Target, the copper chaperone CopZ: MNKMTLNVQGMSCDHCVHSIEGNVGDLNGVNHVKVHLSDENVEVSFDPSKVDLKEITEVIEEQGYEVA

Starting binder, an antibody Fv: VH: EVQLLESGGGLVQPGGSLRLSCAASGFTFSDYSMSWVRQAPGKGLEWVSSISKYRGRTYYADSVKGRFTISRDNSKNTLYLQMNSLRAEDTAVYYCAREYRIRGQVGLDMDVWGQGTTVTVSS VL: QAVLTQPASLSASPGASASLTCTLRSGFSVGSFVIYWYQQKPGSPPQYLLRYYTDSDKQQGSGVPSRFSGSKDASANAGILLISGLQSEDEADYYCMILLDTSRVFGGGTKLTVL

Modelled complex:
């Protein structure tokens, strides 16, 4: 189980929270996702045998956010 | 030169099926997410579907979910749209577009568009 | 109710400026979104013009003249496409777009006439 904190730009509203948490959380292998708007980051816990950081990052970026 | 060329449009009856293709050239196709956008005669642009560059994750507009399937074959530099259970309201010019992201900036652009292929759904 | 609203038409004289608006529905704040702009001439596909998020995070499309620029009007809850020094070749349909969740949502488009 890998735990990561991703720095994410462009998250500015509660809608962003639900969208990111829903779409990342729906990935097979993601156990936990939490958006911290004020800190501009996303915490994720995931099983690296099922999903990797590149796919998690892509899901966030495809919603228009920038993962640093 | 970066190019996208759609094909496979035509006349089809309601309830029928059609498969669109979009041939890409002049760039590394596998490095880009791709979209289909349609435009009904005399109307505006409507996003239809997108497919990611990594692992092919797909997204659909509500109006087409369950009927349309986007796919890609990176070995052939080709994007596809399988359209089933077609309706009169699916009549449109269908464009493929390349999605582009600027490193260090927020957002995801549709920076290159094809010329479109026409789908007509009529009895 | 439409997410993005654009006026159906706008006219302006050669050499003048045109300000095209893209208004977000109540419940969405323009400050939260990147506003994308596309130009479409009759018989042609759309072409990417530019995007605007903030003054420090914006981008002009390849080959797009600097007389095209983007901004936001927070009081109107709208994205703005400004075209200065209007030329006859600027006569076209203009679409705004935003990324909303995993969707790409377009406005209805504005037909700009240069006369």
């Amino acid at each position: 189980m890998n735990k990561m904190t991703l720095n994410v730009q462009g998250m500015s509203c509660d809608h962003c929270v639900h969208s990111i948490e829903g779409n990342v959380g729906d990935l097979n292998g993601v156990n936990h996702v939490k958006v911290h708007l004020s800190d501009e980051n996303v915490e994720v816990s995931f099983d690296p045998s099922k999903v990797d950081l590149k796919e998690i990052t892509e899901v966030i970026e495809e919603q228009g956010y920038e993962v640093a | 030169e970066v190019q996208l060329l759609e094909s496979g449009g035509g006349l089809v009856q309601p309830g029928g099926s059609l498969r669109l293709s979009c041939a890409a050239s002049g760039f590394t196709f596998s490095d880009y997410s791709m979209s289909w956008v349609r435009q009904a005669p005399g109307k505006g642009l409507e996003w239809v579907s997108s497919i990611s560059k990594y692992r092919g994750r797909t997204y659909y507009a509500d109006s087409v979910k369950g009927r349309f399937t986007i796919s890609r074959d990176n070995s052939k530099n080709t994007l596809y749209l399988q359209m089933n259970s077609l309706r009169a309201e699916d009549t449109a010019v269908y464009y493929c577009a390349r999605e582009y992201r600027i490193r260090g900036q927020v957002g995801l652009d549709m920076d290159v568009w094809g010329q479109g292929t026409t789908v007509t759904v009529s009895s | 109710q439409a997410v993005l609203t654009q006026p159906a038409s706008l006219s302006a004289s050669p050499g003048a400026s045109a300000s095209l608006t893209c208004t977000l529905r109540s419940g969405f704040s323009v400050g939260s979104f990147v506003i994308y702009w596309y130009q479409q001439k009759p018989g042609s596909p759309p072409q990417y013009l530019l995007r605007y998020y903030t003054d420090s995070d914006k981008q002009q499309g390849s080959g797009v003249p600097s007389r095209f620029s983007g901004s936001k009007d927070a009081s109107a809850n709208a994205g703005i496409l400004l075209i200065s020094g209007l030329q006859s070749e600027d006569e076209a349909d203009y679409y705004c777009m935003i990324l909303l969740d995993t969707s790409r949502v377009f406005g209805g488009g504005t037909k700009l006439t240069v006369l």

The site on CopZ combines an acidic stretch from Asp52 to Glu66, much of it helical, with a loop bearing Gln9, Gly10 and Ser12 and the helix that follows it. In the starting design, CDR-H2 lies against the acidic helix, CDR-H3 spans from Glu61 and Glu66 to Gly10, and the light chain meets Gly10, Ser12, His15, Ser19 and Gln63.

Binder residues are labelled heavy or light, and unlabelled residues belong to CopZ. Numbering is sequential along each chain and follows no antibody scheme. All structures, and all judgements of whether binding rises, falls or holds, are computed rather than measured. Each mutant is built on and compared with the working design, the best so far.

## Mutant 1: light 32 and 99

Introduce asparagine in place of light Ser32 and glutamine in place of light Leu99, and predicted binding declines. The asparagine keeps the hydrogen bond to Ser12 and adds contact with Cys13. The glutamine trades packing against Gln63 for a hydrogen bond to the Glu62 backbone. The new contacts apparently fail to repay what is lost, though this pair cannot show which swap is responsible.

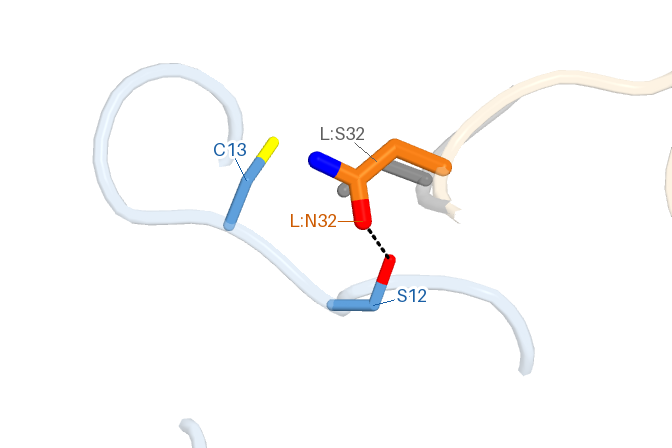
Asparagine in place of light Ser32 near Ser12 and Cys13, with the old side chain gray, the new one orange and target residues blue. Here and below, any dashes link polar atoms that lie close in one sampled model; the text goes by what most predictions agree on, which may be fewer bonds.

## Mutant 2: heavy 105

Glycine in place of heavy Gln105 is expected to leave the Fv a weaker binder. The glutamine only grazes Glu66, whereas the glycine hydrogen-bonds to it through the backbone. However, heavy Arg101 loses its salt bridge to the same glutamate, which may outweigh the gain in this setting.

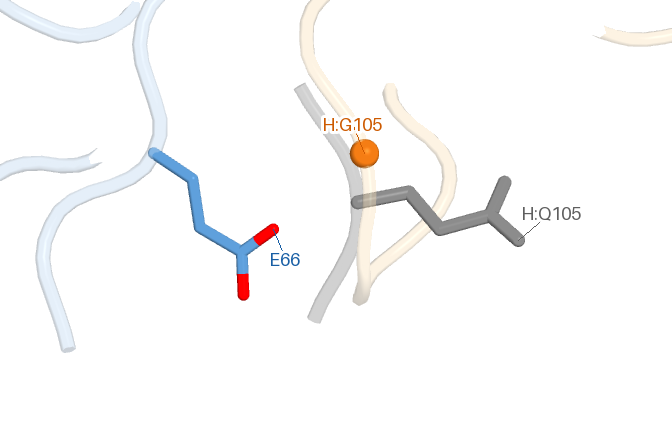
Glycine in place of heavy Gln105, beside Glu66.

## Mutant 3: heavy 57 and 108

Glutamate in place of heavy Arg57, with lysine in place of heavy Leu108, badly hurts modelled binding. The arginine had rested on Leu27 and Val59, and the leucine on Glu62. The mutant cannot be placed reliably, so its contacts are unknown. A new carboxylate near an acidic helix is a plausible liability, as is the loss of leucine's nonpolar surface.

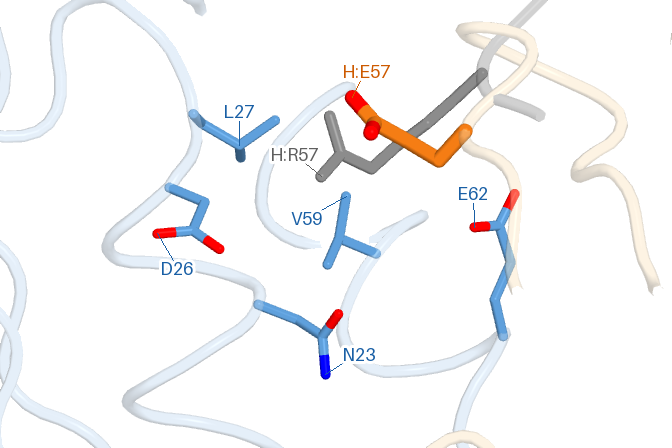
Glutamate in place of heavy Arg57, with Leu27, Val59 and Glu62.

## Mutant 4: light 99

With only glutamine in place of light Leu99, the mutant is predicted to bind worse than the working design. The glutamine retains contact with Gln63 and bonds to the Glu62 backbone, but heavy Ser52 and heavy Lys53 lose their hydrogen bonds to Glu58. A polar amide seems to suit this position less well than leucine, and could suffice to explain mutant 1.

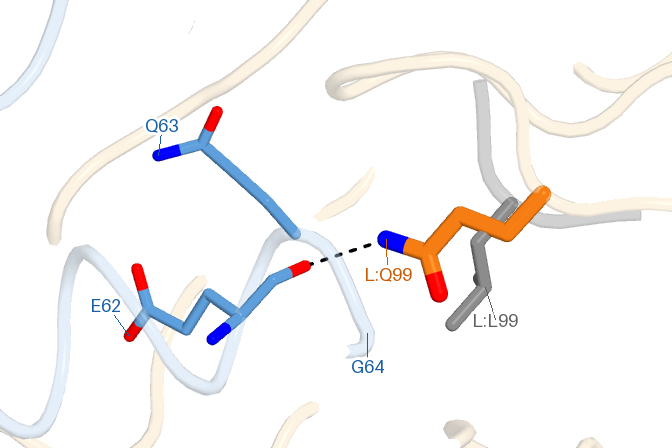
Glutamine in place of light Leu99, with Glu62, Gln63 and Gly64.

## Mutant 5: light 99

Against the working design, isoleucine in place of light Leu99 wins on predicted affinity. Packing against Gln63 persists, while light Tyr53 and light Arg104 gain hydrogen bonds to the backbones of Gly10 and Glu62, respectively. The links from heavy Arg55 to the Glu55 charge and from light Asp101 to His15 lapse. Isoleucine stays nonpolar but branches nearer the backbone, perhaps seating the light chain better. The swap is carried forward.

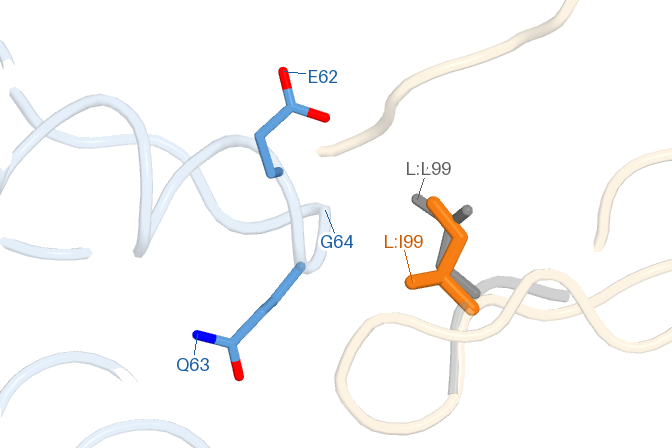
Isoleucine in place of light Leu99, with Glu62, Gln63 and Gly64.

## Mutant 6: heavy 103 and light 53

With tyrosine in place of heavy Arg103 and serine in place of light Tyr53, computed affinity falls sharply. Heavy 103 only brushes Glu66 before and after. The clearer change is at light 53, where tyrosine covered Gly10 and bonded to its backbone, and serine makes no lasting contact. Glycine leaves the backbone exposed to a flat ring, and serine is probably too short to reach it.

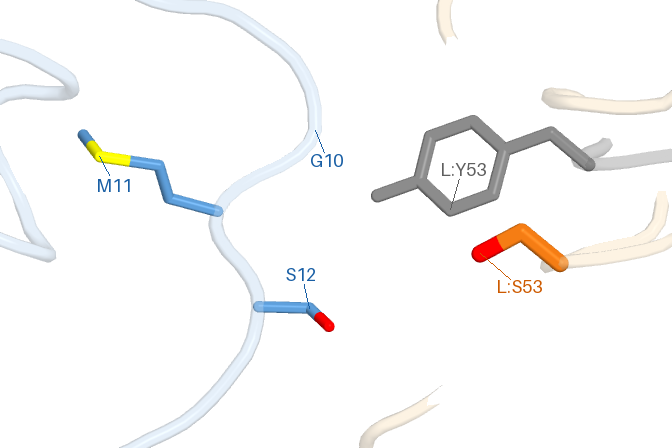
Serine in place of light Tyr53, with Gly10, Met11 and Ser12.

## Mutant 7: heavy 105 and 106

Introduce proline in place of heavy Gln105 and serine in place of heavy Val106, and the result is a steep decline in predicted binding. The glutamine had little contact, but the valine lay against Gln9 and Gly10. No dependable bound arrangement emerges. Proline may distort CDR-H3 and serine may forfeit packing, but their effects cannot be separated.

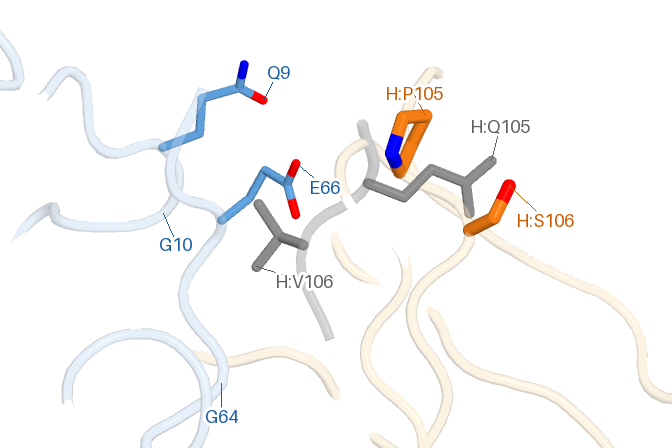
Proline in place of heavy Gln105 and serine in place of heavy Val106, overlaid on the earlier design's pose with Gln9, Gly10, Gly64 and Glu66.

## Mutant 8: heavy 55 and 103

Phenylalanine in place of heavy Arg55 and glutamine in place of heavy Arg103 are expected to leave the Fv about as good a binder. The salt bridge to Asp52 goes, but the ring lies along Lys54, Glu55 and Glu58, and heavy Arg57 pairs with Glu55, plausibly compensating. Heavy 103 remains at the fringe of Glu66. Neither swap is kept.

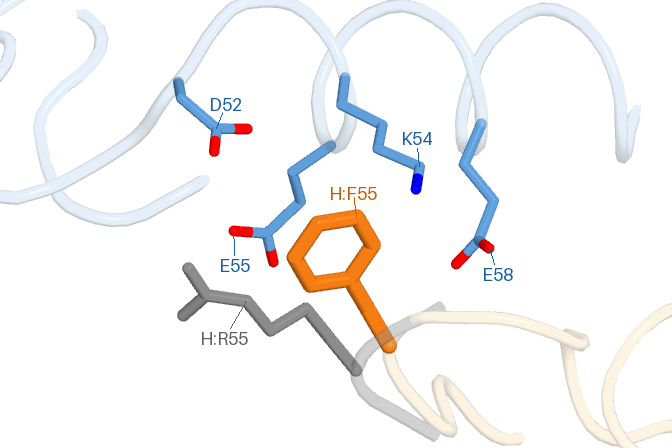
Phenylalanine in place of heavy Arg55, with Asp52, Lys54, Glu55 and Glu58.

## Mutant 9: heavy 101 and 105

Lysine in place of heavy Arg101, with glycine in place of heavy Gln105, helps modelled binding. The arginine bridged Glu61 and Glu66, whereas the lysine concentrates on Glu66 and bonds to the Tyr65 backbone. Heavy Arg103 now forms salt bridges with both glutamates, and heavy Arg55 regains its bridge to Glu55. The glycine makes little contact and was unfavorable alone in mutant 2, so its effect may depend on its neighbours. Both swaps enter the working design.

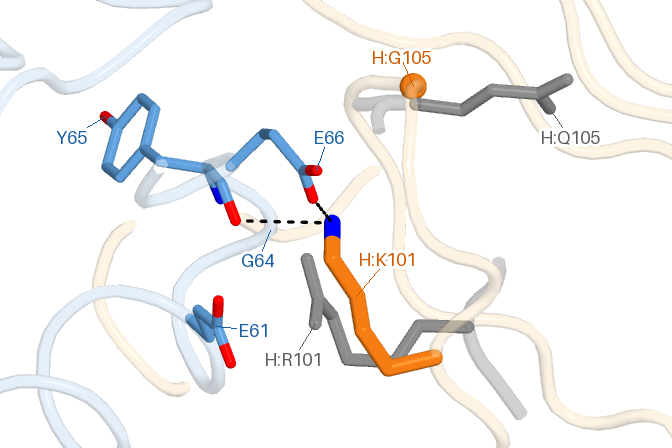
Lysine in place of heavy Arg101 and glycine in place of heavy Gln105, with Glu61, Tyr65 and Glu66.

## Mutant 10: heavy 57 and light 104

The mutant with histidine in place of heavy Arg57 and glutamine in place of light Arg104 looks, by computation, like a far worse binder. The heavy arginine had contacted Leu27 and Val59, and the light one the Glu62 backbone. The new complex is too uncertain to interpret, but removing two positive charges could weaken attraction to this acidic face.

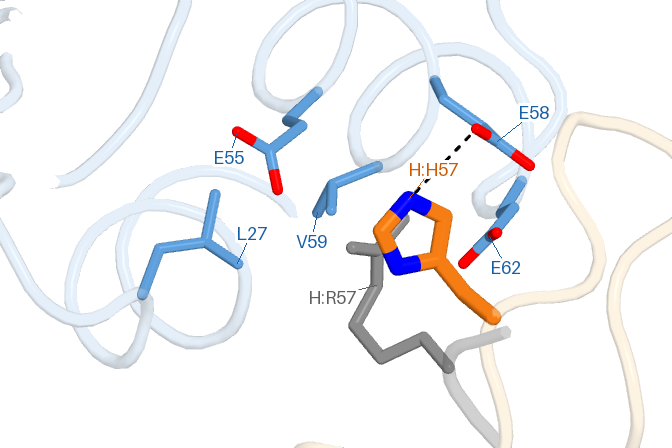
Histidine in place of heavy Arg57, with Leu27, Glu55, Glu58, Val59 and Glu62.

## Mutant 11: heavy 54 and light 53

Leucine in place of heavy Tyr54, combined with methionine in place of light Tyr53, loses to the working design on predicted affinity. The leucine sits against Lys54 and Glu58 but gives up the tyrosine's contacts with Asp52 and Glu55. The methionine merely skims Gly10 and Ser12. Each swap removes a ring and a hydrogen bond, so either could contribute.

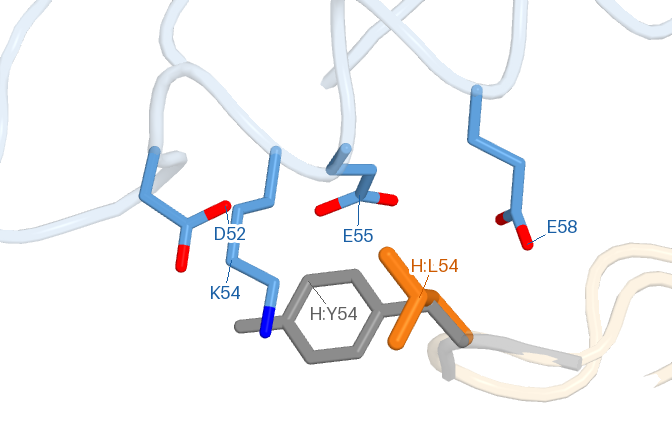
Leucine in place of heavy Tyr54, with Asp52, Lys54, Glu55 and Glu58.

## Mutant 12: heavy 53 and light 102

With arginine in place of heavy Lys53 and valine in place of light Thr102, computed affinity holds roughly steady. Heavy 53 keeps its backbone bond to Glu58 while its salt bridge moves from Glu58 to Glu61, apparently an even exchange. Light 102 stays at the margin of Asn23 and Gln63. The working design is unchanged.

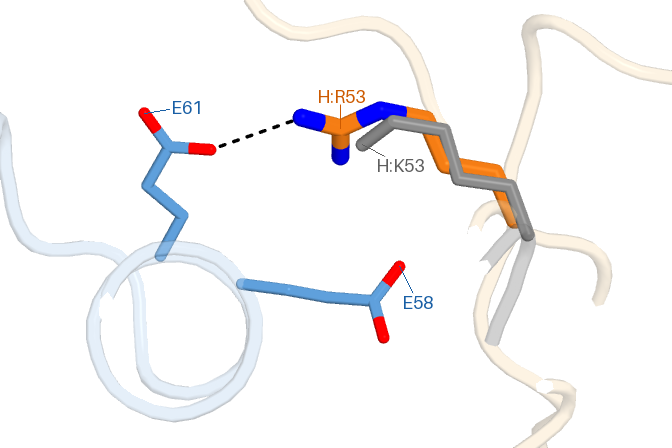
Arginine in place of heavy Lys53, with Glu58 and Glu61.

## Mutant 13: heavy 106 and light 102

Introduce proline in place of heavy Val106 and valine in place of light Thr102, and predicted binding shows no clear shift. Proline covers Gln9 and Gly10 as valine did, suggesting that another compact nonpolar residue can serve here. Light 102 again hardly engages the target. Neither swap is retained.

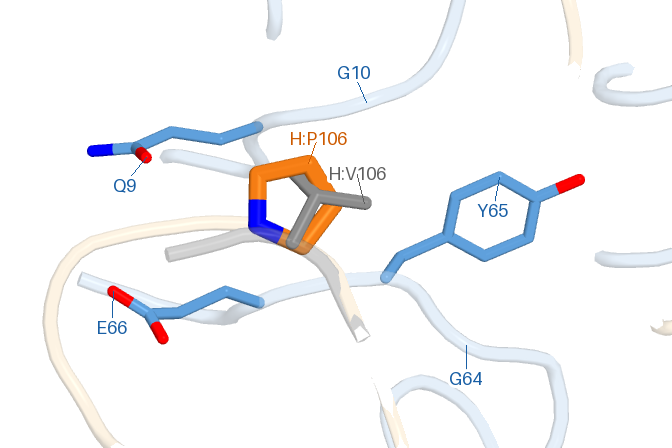
Proline in place of heavy Val106, with Gln9, Gly10 and Gly64 to Glu66.

## Mutant 14: light 53

Threonine in place of light Tyr53 is expected to leave the Fv a much weaker binder. Both the packing and the hydrogen bond at Gly10 disappear, and threonine finds no stable alternative. This single swap isolates the value of the tyrosine and supports the inference from mutant 6 that a hydroxyl on a short side chain cannot replace it.

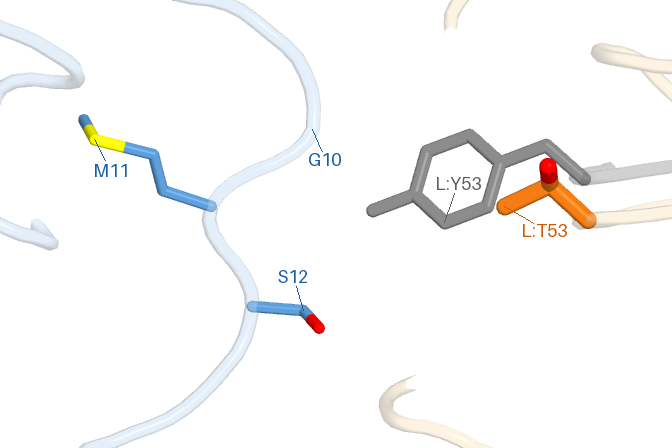
Threonine in place of light Tyr53, with Gly10, Met11 and Ser12.

## Mutant 15: heavy 55 and light 101

Lysine in place of heavy Arg55, with serine in place of light Asp101, helps predicted binding. The lysine keeps the packing and salt bridge at Glu55 but not the bridge to Asp52. The serine bonds to Asn23, as the aspartate does by this stage, and heavy Lys53 loses its salt bridge to Glu58. These contacts do not explain the gain, though shedding a negative charge near an acidic target might. Both swaps are carried forward.

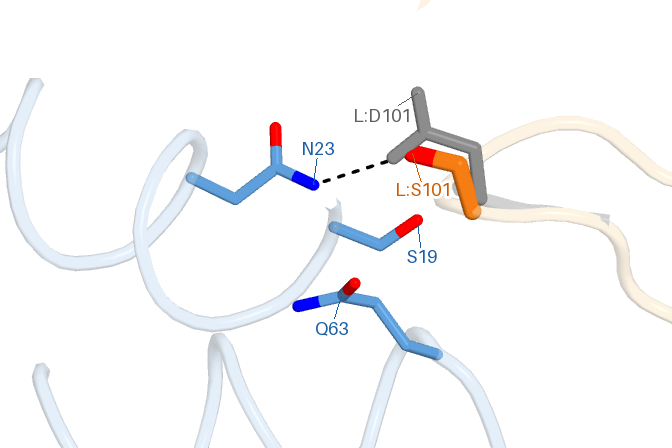
Serine in place of light Asp101, with Ser19, Asn23 and Gln63.

## Mutant 16: heavy 103 and light 101

The mutant with tyrosine in place of heavy Arg103 and arginine in place of light Ser101 is modelled as a far worse binder. No trustworthy placement is found. Tyrosine cannot reproduce the salt bridges to Glu61 and Glu66, and arginine may be too bulky where serine met Asn23. Either could account for the drop.

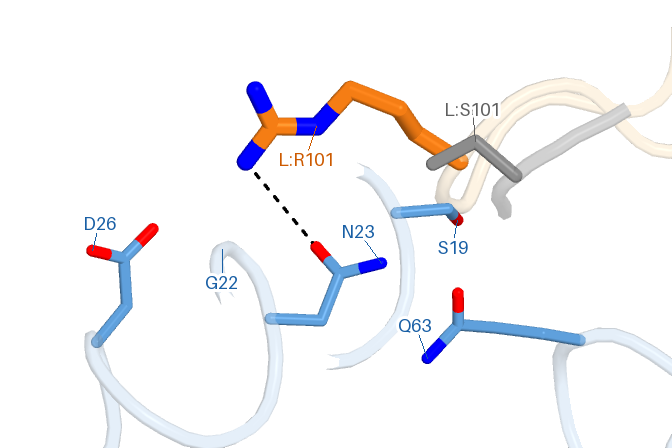
Arginine in place of light Ser101, with Ser19, Asn23, Asp26 and Gln63.

## Mutant 17: heavy 101

Against the working design, restoring arginine in place of heavy Lys101 loses on computed affinity. Arginine preserves the lysine's contacts with Tyr65 and Glu66 and also leans on Glu61. However, heavy Arg103 loses its salt bridge to Glu61 and its bond to the Val67 backbone. The slimmer lysine probably leaves room for that neighbour, consistent with mutant 9.

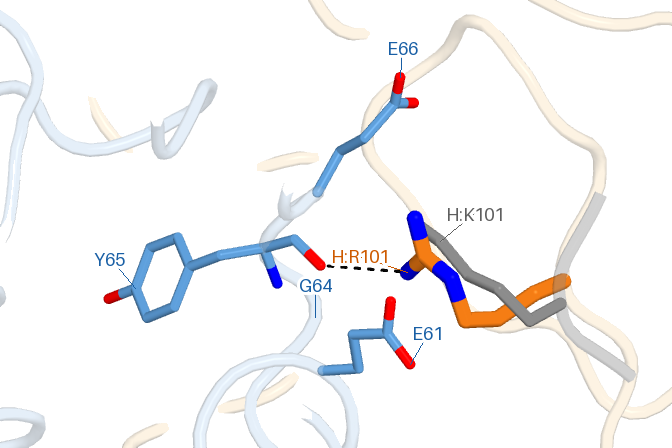
Arginine in place of heavy Lys101, with Glu61, Tyr65 and Glu66.

## Mutant 18: heavy 54 and 108

With arginine in place of heavy Tyr54 and histidine in place of heavy Leu108, predicted affinity falls steeply. Where the tyrosine lay along Asp52, Lys54 and Glu55, the arginine pairs with Asp52 and Glu58 but brings its charge close to Lys54. The histidine largely loses leucine's contact with Glu62, and heavy Ser52 and heavy Lys53 lose their hydrogen bonds to Glu58. Extra salt bridges seem unable to offset the poorer fit.

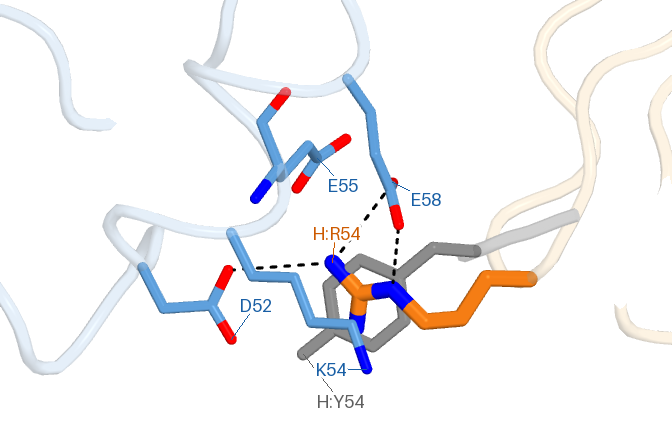
Arginine in place of heavy Tyr54, with Asp52, Lys54, Glu55 and Glu58.

## The resulting design

The best design is mutant 15, which is predicted to bind far better than the start and has a confidently modelled interface. It carries heavy Lys55, Lys101 and Gly105, and light Ile99 and Ser101.

Final sequence: VH: EVQLLESGGGLVQPGGSLRLSCAASGFTFSDYSMSWVRQAPGKGLEWVSSISKYKGRTYYADSVKGRFTISRDNSKNTLYLQMNSLRAEDTAVYYCAREYKIRGGVGLDMDVWGQGTTVTVSS VL: QAVLTQPASLSASPGASASLTCTLRSGFSVGSFVIYWYQQKPGSPPQYLLRYYTDSDKQQGSGVPSRFSGSKDASANAGILLISGLQSEDEADYYCMIILSTSRVFGGGTKLTVL

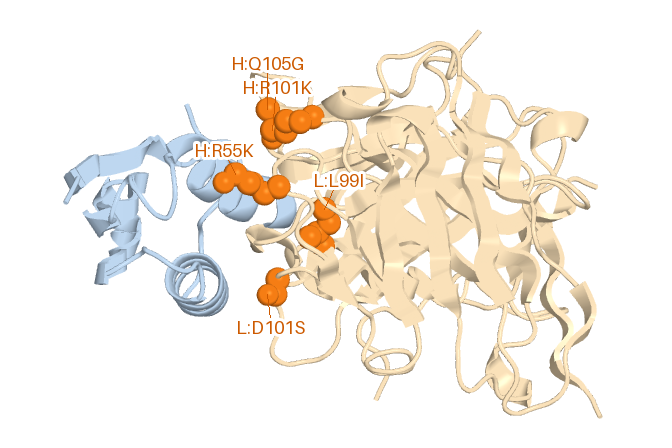
The whole final complex, with CopZ pale blue, the binder pale orange and side chains that differ from the start as orange spheres.

Along the acidic stretch, the predictions favor carefully placed positive charge. Lysine is preferred to arginine at heavy 101, where, in a loop with glycine at heavy 105, it appears to let heavy Arg103 engage Glu61 and Glu66. Heavy 53 and heavy 55 seem more permissive. Tyrosine at heavy 54, arginine at heavy 57 and light 104, and leucine at heavy 108 look worth keeping, although the evidence comes only from paired swaps. Heavy Ser52, Tyr59, Gly104 and Gly107 also supply hydrogen bonds but are untested.

Elsewhere, the predictions favor shape and packing: tyrosine at light 53 over Gly10, a compact nonpolar residue at heavy 106, and isoleucine at light 99 against Gln63. A small neutral residue probably suits light 101. They argue against short polar side chains at light 53, glutamine at light 99 and, less directly, acidic residues facing the acidic helix or new charges that cost close packing.